The surface our binder covers is built around a helix, with loops at one end and a short strand alongside. The helix carries a row of acidic side chains next to a hydrophobic stretch. It belongs to a DUF4262 domain-containing protein from Cytophagales, and the sequence here may be just one domain of that protein. Every structure and outcome we will discuss is a computed prediction, with no experiment behind it.

The target sequence: MQNRTHQELADNIQQHRWLVFNIMGDGDALPPFSYTVGLFGTFGHPEVVLSGLDHDVAHALLNEIGDDAARGIRRQEDVVYDDVLGGSPCLFKTVLPEHYEAYFGRALVFYQGTDFPVLQCVWPDAKMRFPGQGGYAFTTANQELLYQP

We start from this 74-residue minibinder: YRAEPGEVPKTPEGLVERYARRASQLPELTDAESVAVKAEFLRKFQSGAITDLDELRALFRQYLNFVFRKLVYG

In silico complex, binder last:
Amino acid sequence: MQNRTHQELADNIQQHRWLVFNIMGDGDALPPFSYTVGLFGTFGHPEVVLSGLDHDVAHALLNEIGDDAARGIRRQEDVVYDDVLGGSPCLFKTVLPEHYEAYFGRALVFYQGTDFPVLQCVWPDAKMRFPGQGGYAFTTANQELLYQP
Amino acid sequence: YRAEPGEVPKTPEGLVERYARRASQLPELTDAESVAVKAEFLRKFQSGAITDLDELRALFRQYLNFVFRKLVYG
Repeated sequence: MQNRTHQELADNIQQHRWLVFNIMGDGDALPPFSYTVGLFGTFGHPEVVLSGLDHDVAHALLNEIGDDAARGIRRQEDVVYDDVLGGSPCLFKTVLPEHYEAYFGRALVFYQGTDFPVLQCVWPDAKMRFPGQGGYAFTTANQELLYQP
Repeated sequence: YRAEPGEVPKTPEGLVERYARRASQLPELTDAESVAVKAEFLRKFQSGAITDLDELRALFRQYLNFVFRKLVYG
């Protein structure tokens, strides 16, 4: 079973260079999230996860990050970028390995294990504050944090 | 759950069409707004007002930021 699923992913990633997976939240404590599979295998760029955004917005954002990776632009941990959302800052954080099994099932199948890096693209509140800064307006029900604070 | 292709078109014309379509499909637009956004995107590129693909990407990301802020910040 895993070999057939792996081959299907491999075929699709060869054709499209990466895929975006959209996962529904539970409507309560767990927000929806989206993540890439293929950025690492194709370009050497970490996979990217977004938590708490509409799936169409998340898909568009992840594709812009992937498009930049295809052009040789690598997003770095702890660097603030204003060219991803085109005027709002975002921040990338290294995802802890303890989240891989619960969040990145398709990546685990494609890479046949956990040997791939993931960055979370973290979005700010209306006052341009990030989680962990005093006064940040949102909770983990809005944006789950998969990294070390 | 569902896999969405991440493929980027390999030609400048393909990139323009992709961005025009994506911009017109952003949530929180009325049908009229979607048509207007697509037309503006295509017109700016075809007229030469946008001649650099980086400017095209920046324009799209500005629209994306607008939608993000509307959906997230209300």

The binder lays its third helix across the target, with help from its first helix and its loops. Mutations are always in the binder, and we compare each variant with the reference, the best design so far.

We begin with R61→A and F68→H, and the modelled interface deteriorates sharply. In the reference, binder R61 forms salt bridges with target E64 and D68, while binder F68 rests against target L53, L85 and W123. Alanine has no charge to offer, and histidine is more polar than phenylalanine. The variant cannot be placed on the target with confidence, so we cannot tell which change matters more.

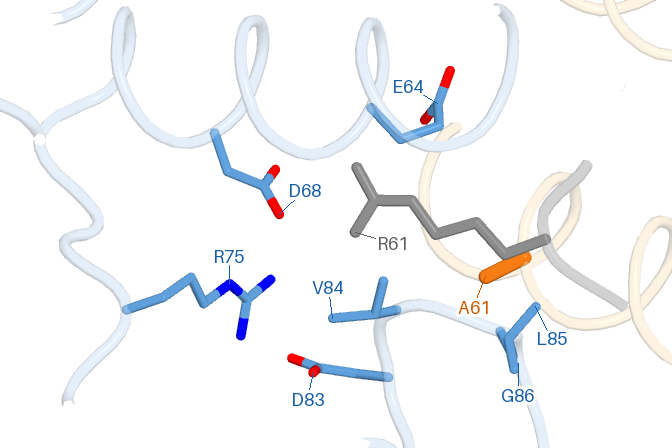
R61→A, with the variant overlaid on the earlier pose near target E64, D68 and D83; the old side chain is gray, the new one orange and the target residues blue. In every panel, a dashed line is a polar contact in that particular model; the description keeps to bonds found in a majority of the models.

Next come R57→K and Y73→D, and this variant comes out ahead in the prediction. Binder R57 lay against target R71, positive beside positive, whereas the lysine forms salt bridges with target E64 and D67. At the binder's C-terminal end, aspartate only grazes target A126, giving up the tyrosine's broad contact with that loop. Better charge pairing may outweigh the loss. Both mutations enter the reference.

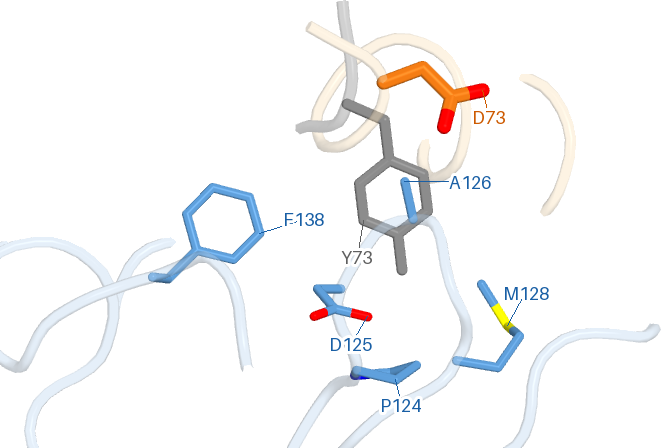
Y73→D beside target P124, D125, A126, M128 and F138.

L64→H, on its own, is predicted to impair binding. The leucine, in the binder's third helix, packs against target A60 and L61. Histidine still touches target L61 and adds a hydrogen bond to the backbone of target V57, but a polar ring probably suits this hydrophobic spot less well. We keep the leucine.

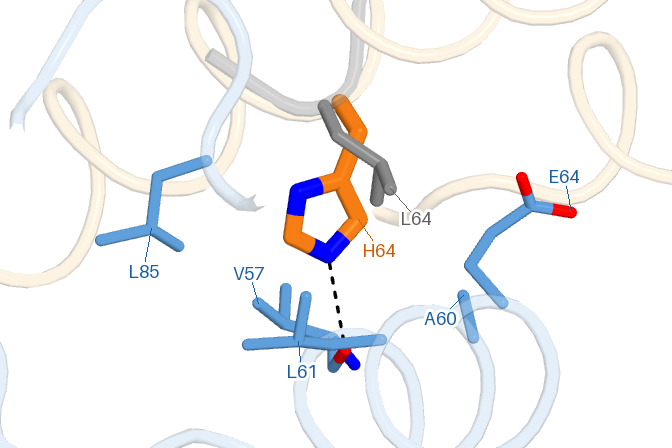
L64→H among target V57, A60 and L61.

Now D73→Y restores the original tyrosine, and the modelled interface improves. Where aspartate hardly reached the target, tyrosine hydrogen-bonds to the backbone of target P124 and D125 and packs against them, along with A126, M128 and F138. An aromatic ring with a hydroxyl can serve both the nonpolar and the polar parts of this site. This becomes the reference, and it suggests that the earlier gain came from binder K57.

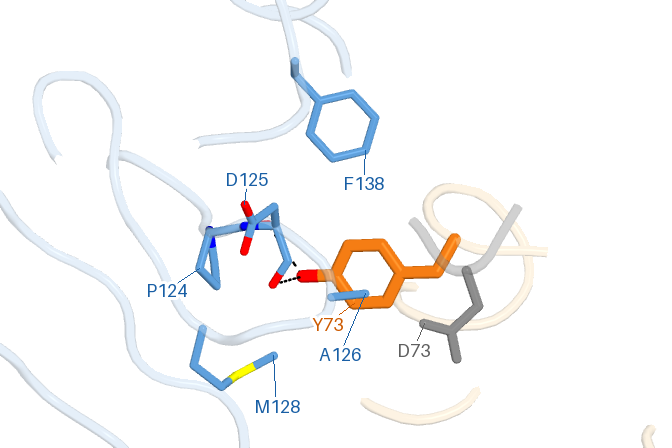
D73→Y at the target loop P124 to M128, with F138 nearby.

With N65→P and R69→Q, predicted binding is greatly reduced. Binder N65 had packed against target L85 and G86 and hydrogen-bonded to S88, while binder R69 only brushed the surface. No reliable bound arrangement emerges for the variant. Proline inside a helix is a natural suspect, since it lacks the backbone hydrogen that the helix needs, but this pair cannot settle the question.

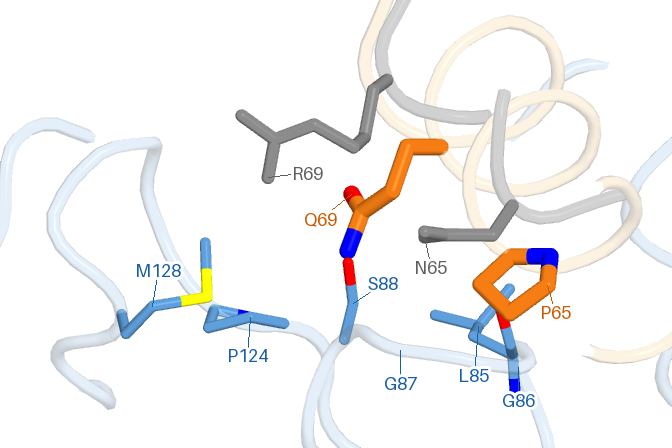
N65→P and R69→Q, with the variant overlaid on the earlier pose near target L85 to S88, P124 and M128.

The pair E4→L and L64→F comes out far behind in the prediction. Binder E4, in the N-terminal loop, hydrogen-bonded to target N63; leucine lies against target W18 and N63 without that bond. Phenylalanine at binder position 64 touches target V57, L61 and L85 but leaves A60. The lost polar contact, the bulkier ring or both could be responsible.

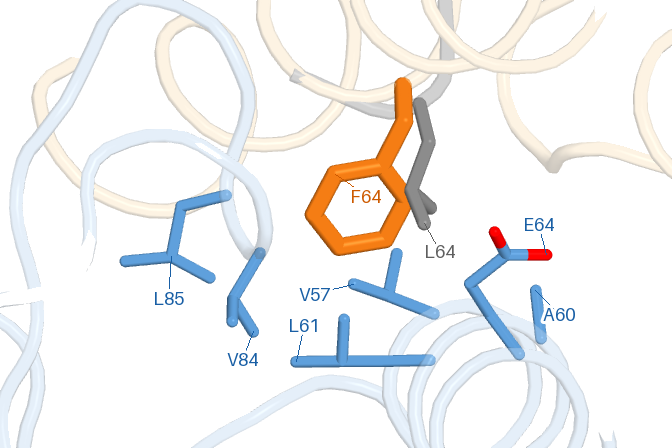
L64→F among target V57, A60, L61 and L85.

Combining R2→Y with K57→N is predicted to impair binding severely. Binder R2 pairs its backbone with target V20, forms a salt bridge with D56 and hydrogen-bonds to H59. Tyrosine keeps the backbone pairing and still packs on target H59, but loses those polar side-chain contacts. At binder position 57, asparagine trades a salt bridge, by now with target D68, for a hydrogen bond to E64. Removing positive charge opposite an acidic surface plausibly explains the drop.

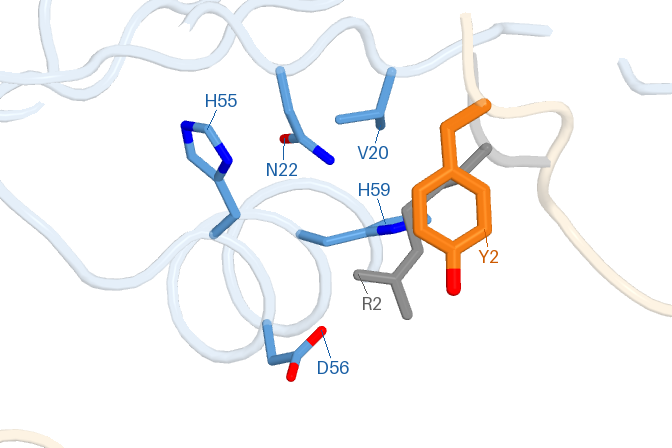
R2→Y near target V20, D56 and H59.

Take N65→S alone, and the modelled interface deteriorates markedly. Serine finds hydrogen bonds to the backbone of target L85 and G87, but loses the asparagine's bond to S88 and its packing on L85. So even without a proline this binder position is sensitive, probably because the length and amide group of asparagine fit the target loop.

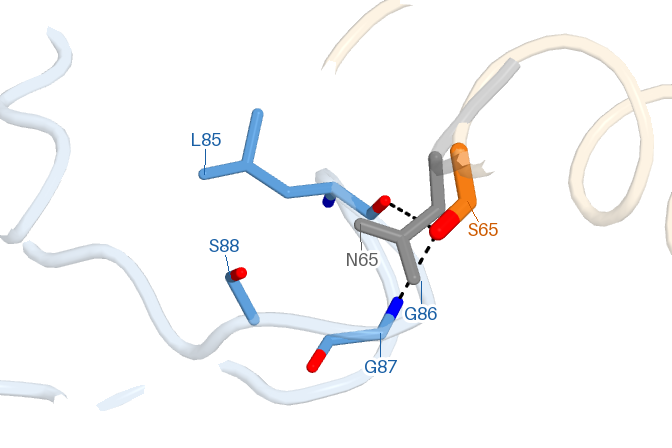
N65→S against the target loop from L85 to S88.

Q62→N leaves predicted binding essentially unchanged. This residue of the binder's third helix only skims target G86, and the shorter amide likewise skims G86 and G87. There seems little to gain or lose, and the reference keeps its glutamine.

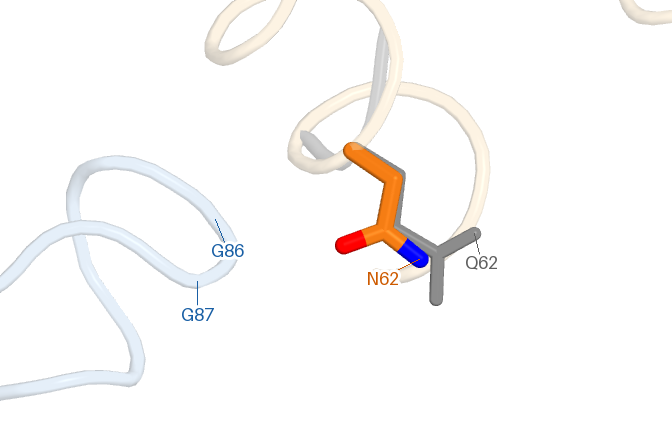
Q62→N beside target G86 and G87.

For Y1→Q with K57→A, the prediction is also about level. Glutamine at the binder's N-terminus retains the tyrosine's packing on target L19 and F21, though it lets go of N12. Alanine at binder position 57 makes no lasting contact, shedding both the salt bridge to target D68 and the like-charge encounter with R71. Those effects may cancel, and the lysine's charge looks dispensable here. Neither mutation is retained.

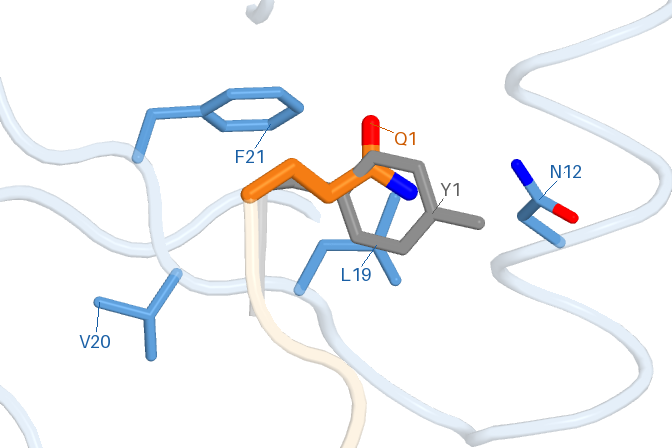
Y1→Q near target N12, L19 and F21.

When we make K57→H and F68→N, predicted binding is strongly reduced. Histidine sits only loosely near target E64, D67 and R71. Asparagine touches target L53 and V57 but no longer reaches L85 or W123, as the phenylalanine did. Since binder position 57 tolerated alanine, I suspect mainly the loss of the aromatic ring, although neither mutation is tested alone.

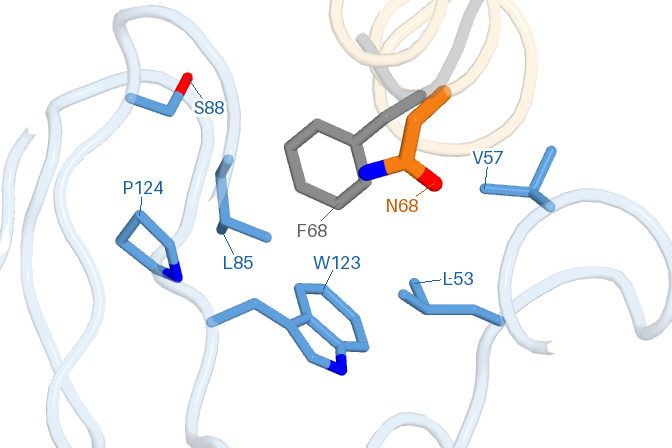
F68→N among target L53, V57, L85 and W123.

E4→K together with L26→R falls well behind in the prediction. Lysine loses the glutamate's hydrogen bond to target N63 and merely grazes H16. In the loop after the binder's first helix, arginine replaces leucine's packing on target V57 with a hydrogen bond to the backbone of D56. Binder R2 also loses its hold on target V20 and D56, so the disturbance appears to spread along the N-terminal loop.

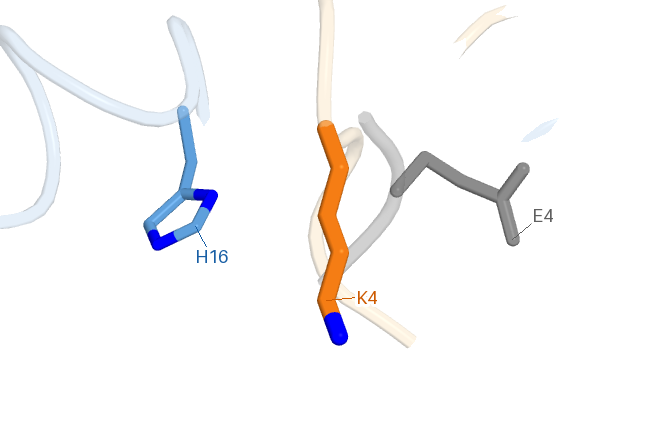
E4→K near target H16, with the old binder overlaid on the new pose.

The variant carrying R2→E and R61→L is predicted to impair binding. Glutamate preserves the backbone pairing with target V20 and the hydrogen bond to H59, but puts a negative charge beside D56. Leucine at binder position 61 loses the salt bridges to target E64 and D68 and makes only glancing contact. Both changes plausibly worsen the charge match, and the arginines stay.

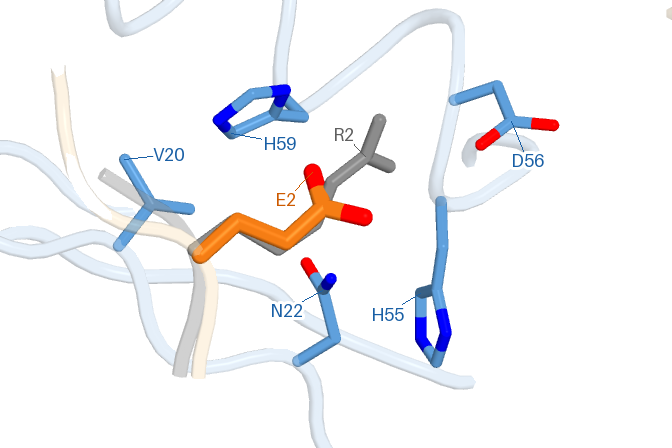
R2→E near target V20, D56 and H59.

With A3→V and K57→R, predicted binding is improved. Alanine in the binder's N-terminal loop touched target H16; the larger, branched valine also reaches L19, probably adding useful hydrophobic packing. Arginine returns to its starting place against target R71, giving up the lysine's salt bridge to D68. Elsewhere, binder V8 regains contact with target D67, and binder Y19 its hydrogen bond to target E64. We carry both mutations forward.

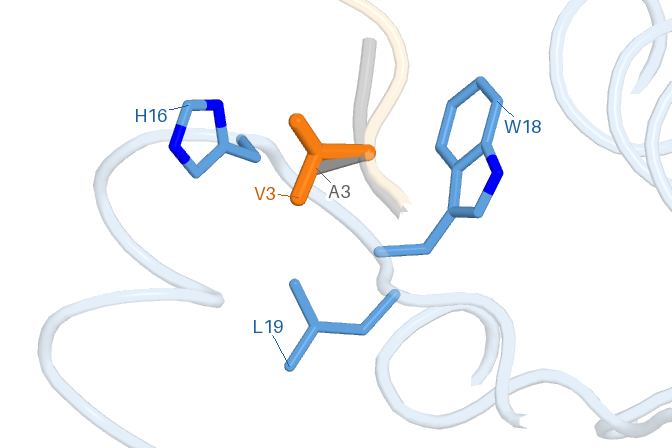
A3→V beside target H16, W18 and L19.

We turn to E4→M and V8→T, and the modelled interface deteriorates substantially. Methionine, like leucine before it, packs on target W18 and N63 without the glutamate's hydrogen bond. Further along the same binder loop, valine had rested on target D67 and R71, whereas threonine just brushes R17. Either change could loosen the loop.

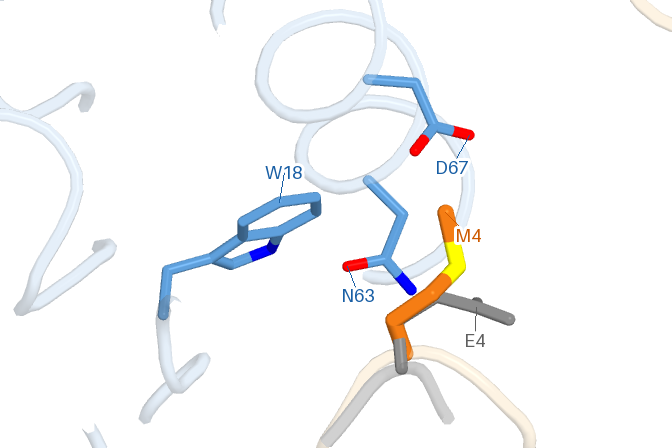
E4→M near target W18, N63 and D67.

Under R61→E and V67→A, predicted binding is heavily reduced. Glutamate brings a negative charge up to target E64, erasing the arginine's salt bridges to E64 and D68 and its hydrogen bonds to the target backbone. Binder position 67 has only faint contact with target V57 before and after. Charge reversal is the likelier cause, though alanine could also affect the binder's own packing.

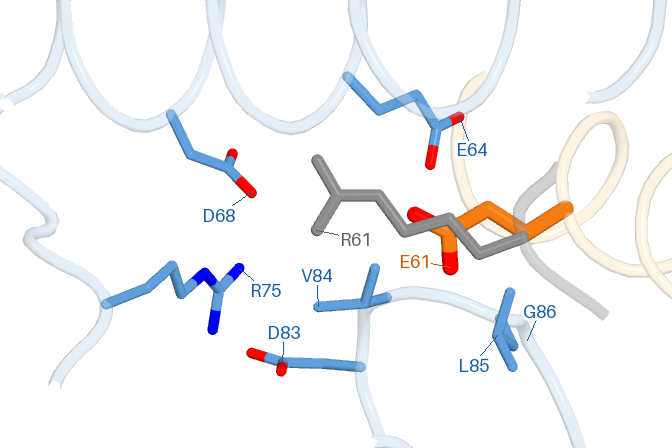
R61→E facing target E64, D68, R75 and D83.

Then we have E4→D, which comes out far behind in the prediction. The charge is the same, but the side chain is one carbon shorter. Glutamate packed on target N63 and hydrogen-bonded to it, while aspartate holds no stable contact. This single mutation suggests that reach matters here, and that negative charge alone is insufficient.

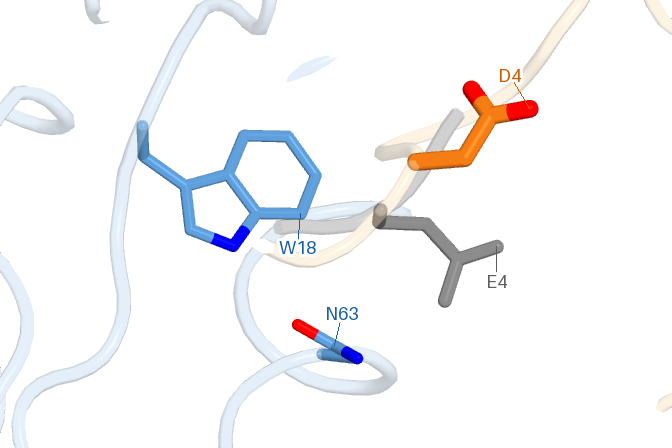
E4→D near target W18 and N63.

The best design overall is therefore the reference made by A3→V and K57→R: YRVEPGEVPKTPEGLVERYARRASQLPELTDAESVAVKAEFLRKFQSGAITDLDELRALFRQYLNFVFRKLVYG

Its modelled interface is confident, and it comes out far ahead of the start in the prediction. Because binder positions 57 and 73 have returned to their original residues, A3→V is the only net difference, and that comparison isolates its benefit.

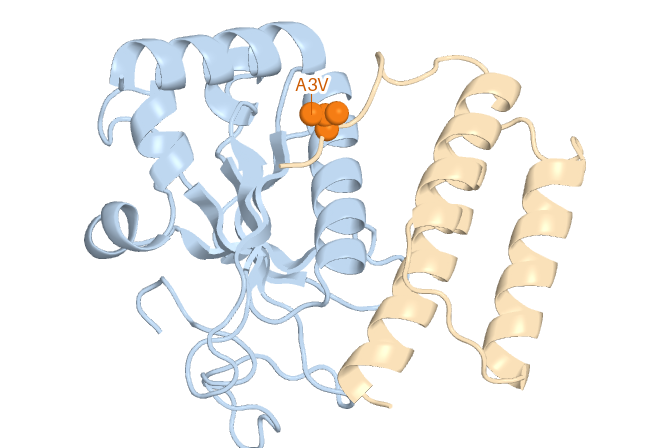
The final complex, with the target in pale blue, the binder in pale orange and the side chain that differs from the start as orange spheres.

So what does this target want? Along the binder's N-terminal loop, the predictions favor valine at position 3 against target H16 and L19, and glutamate at position 4, long enough and polar enough to hydrogen-bond to target N63. Arginine at binder position 2 appears to suit target D56, though it was only changed in pairs.

Along the binder's third helix, they favor leucine at 64 on target A60 and L61, asparagine at 65 on the target loop around G86, and tyrosine at 73 against target P124 to M128 and F138. Paired mutations also point to arginine at binder position 61 for target E64 and D68, and phenylalanine at binder position 68 for target L53, L85 and W123. Binder positions 1, 57 and 62 look more forgiving.

The predictions argue against placing acidic side chains opposite the target's acids, putting polar residues on its hydrophobic patch, or introducing proline into the contact helix. They also argue against shortening the side chains at binder positions 4 and 65, where even a chemically similar replacement carries a large predicted cost.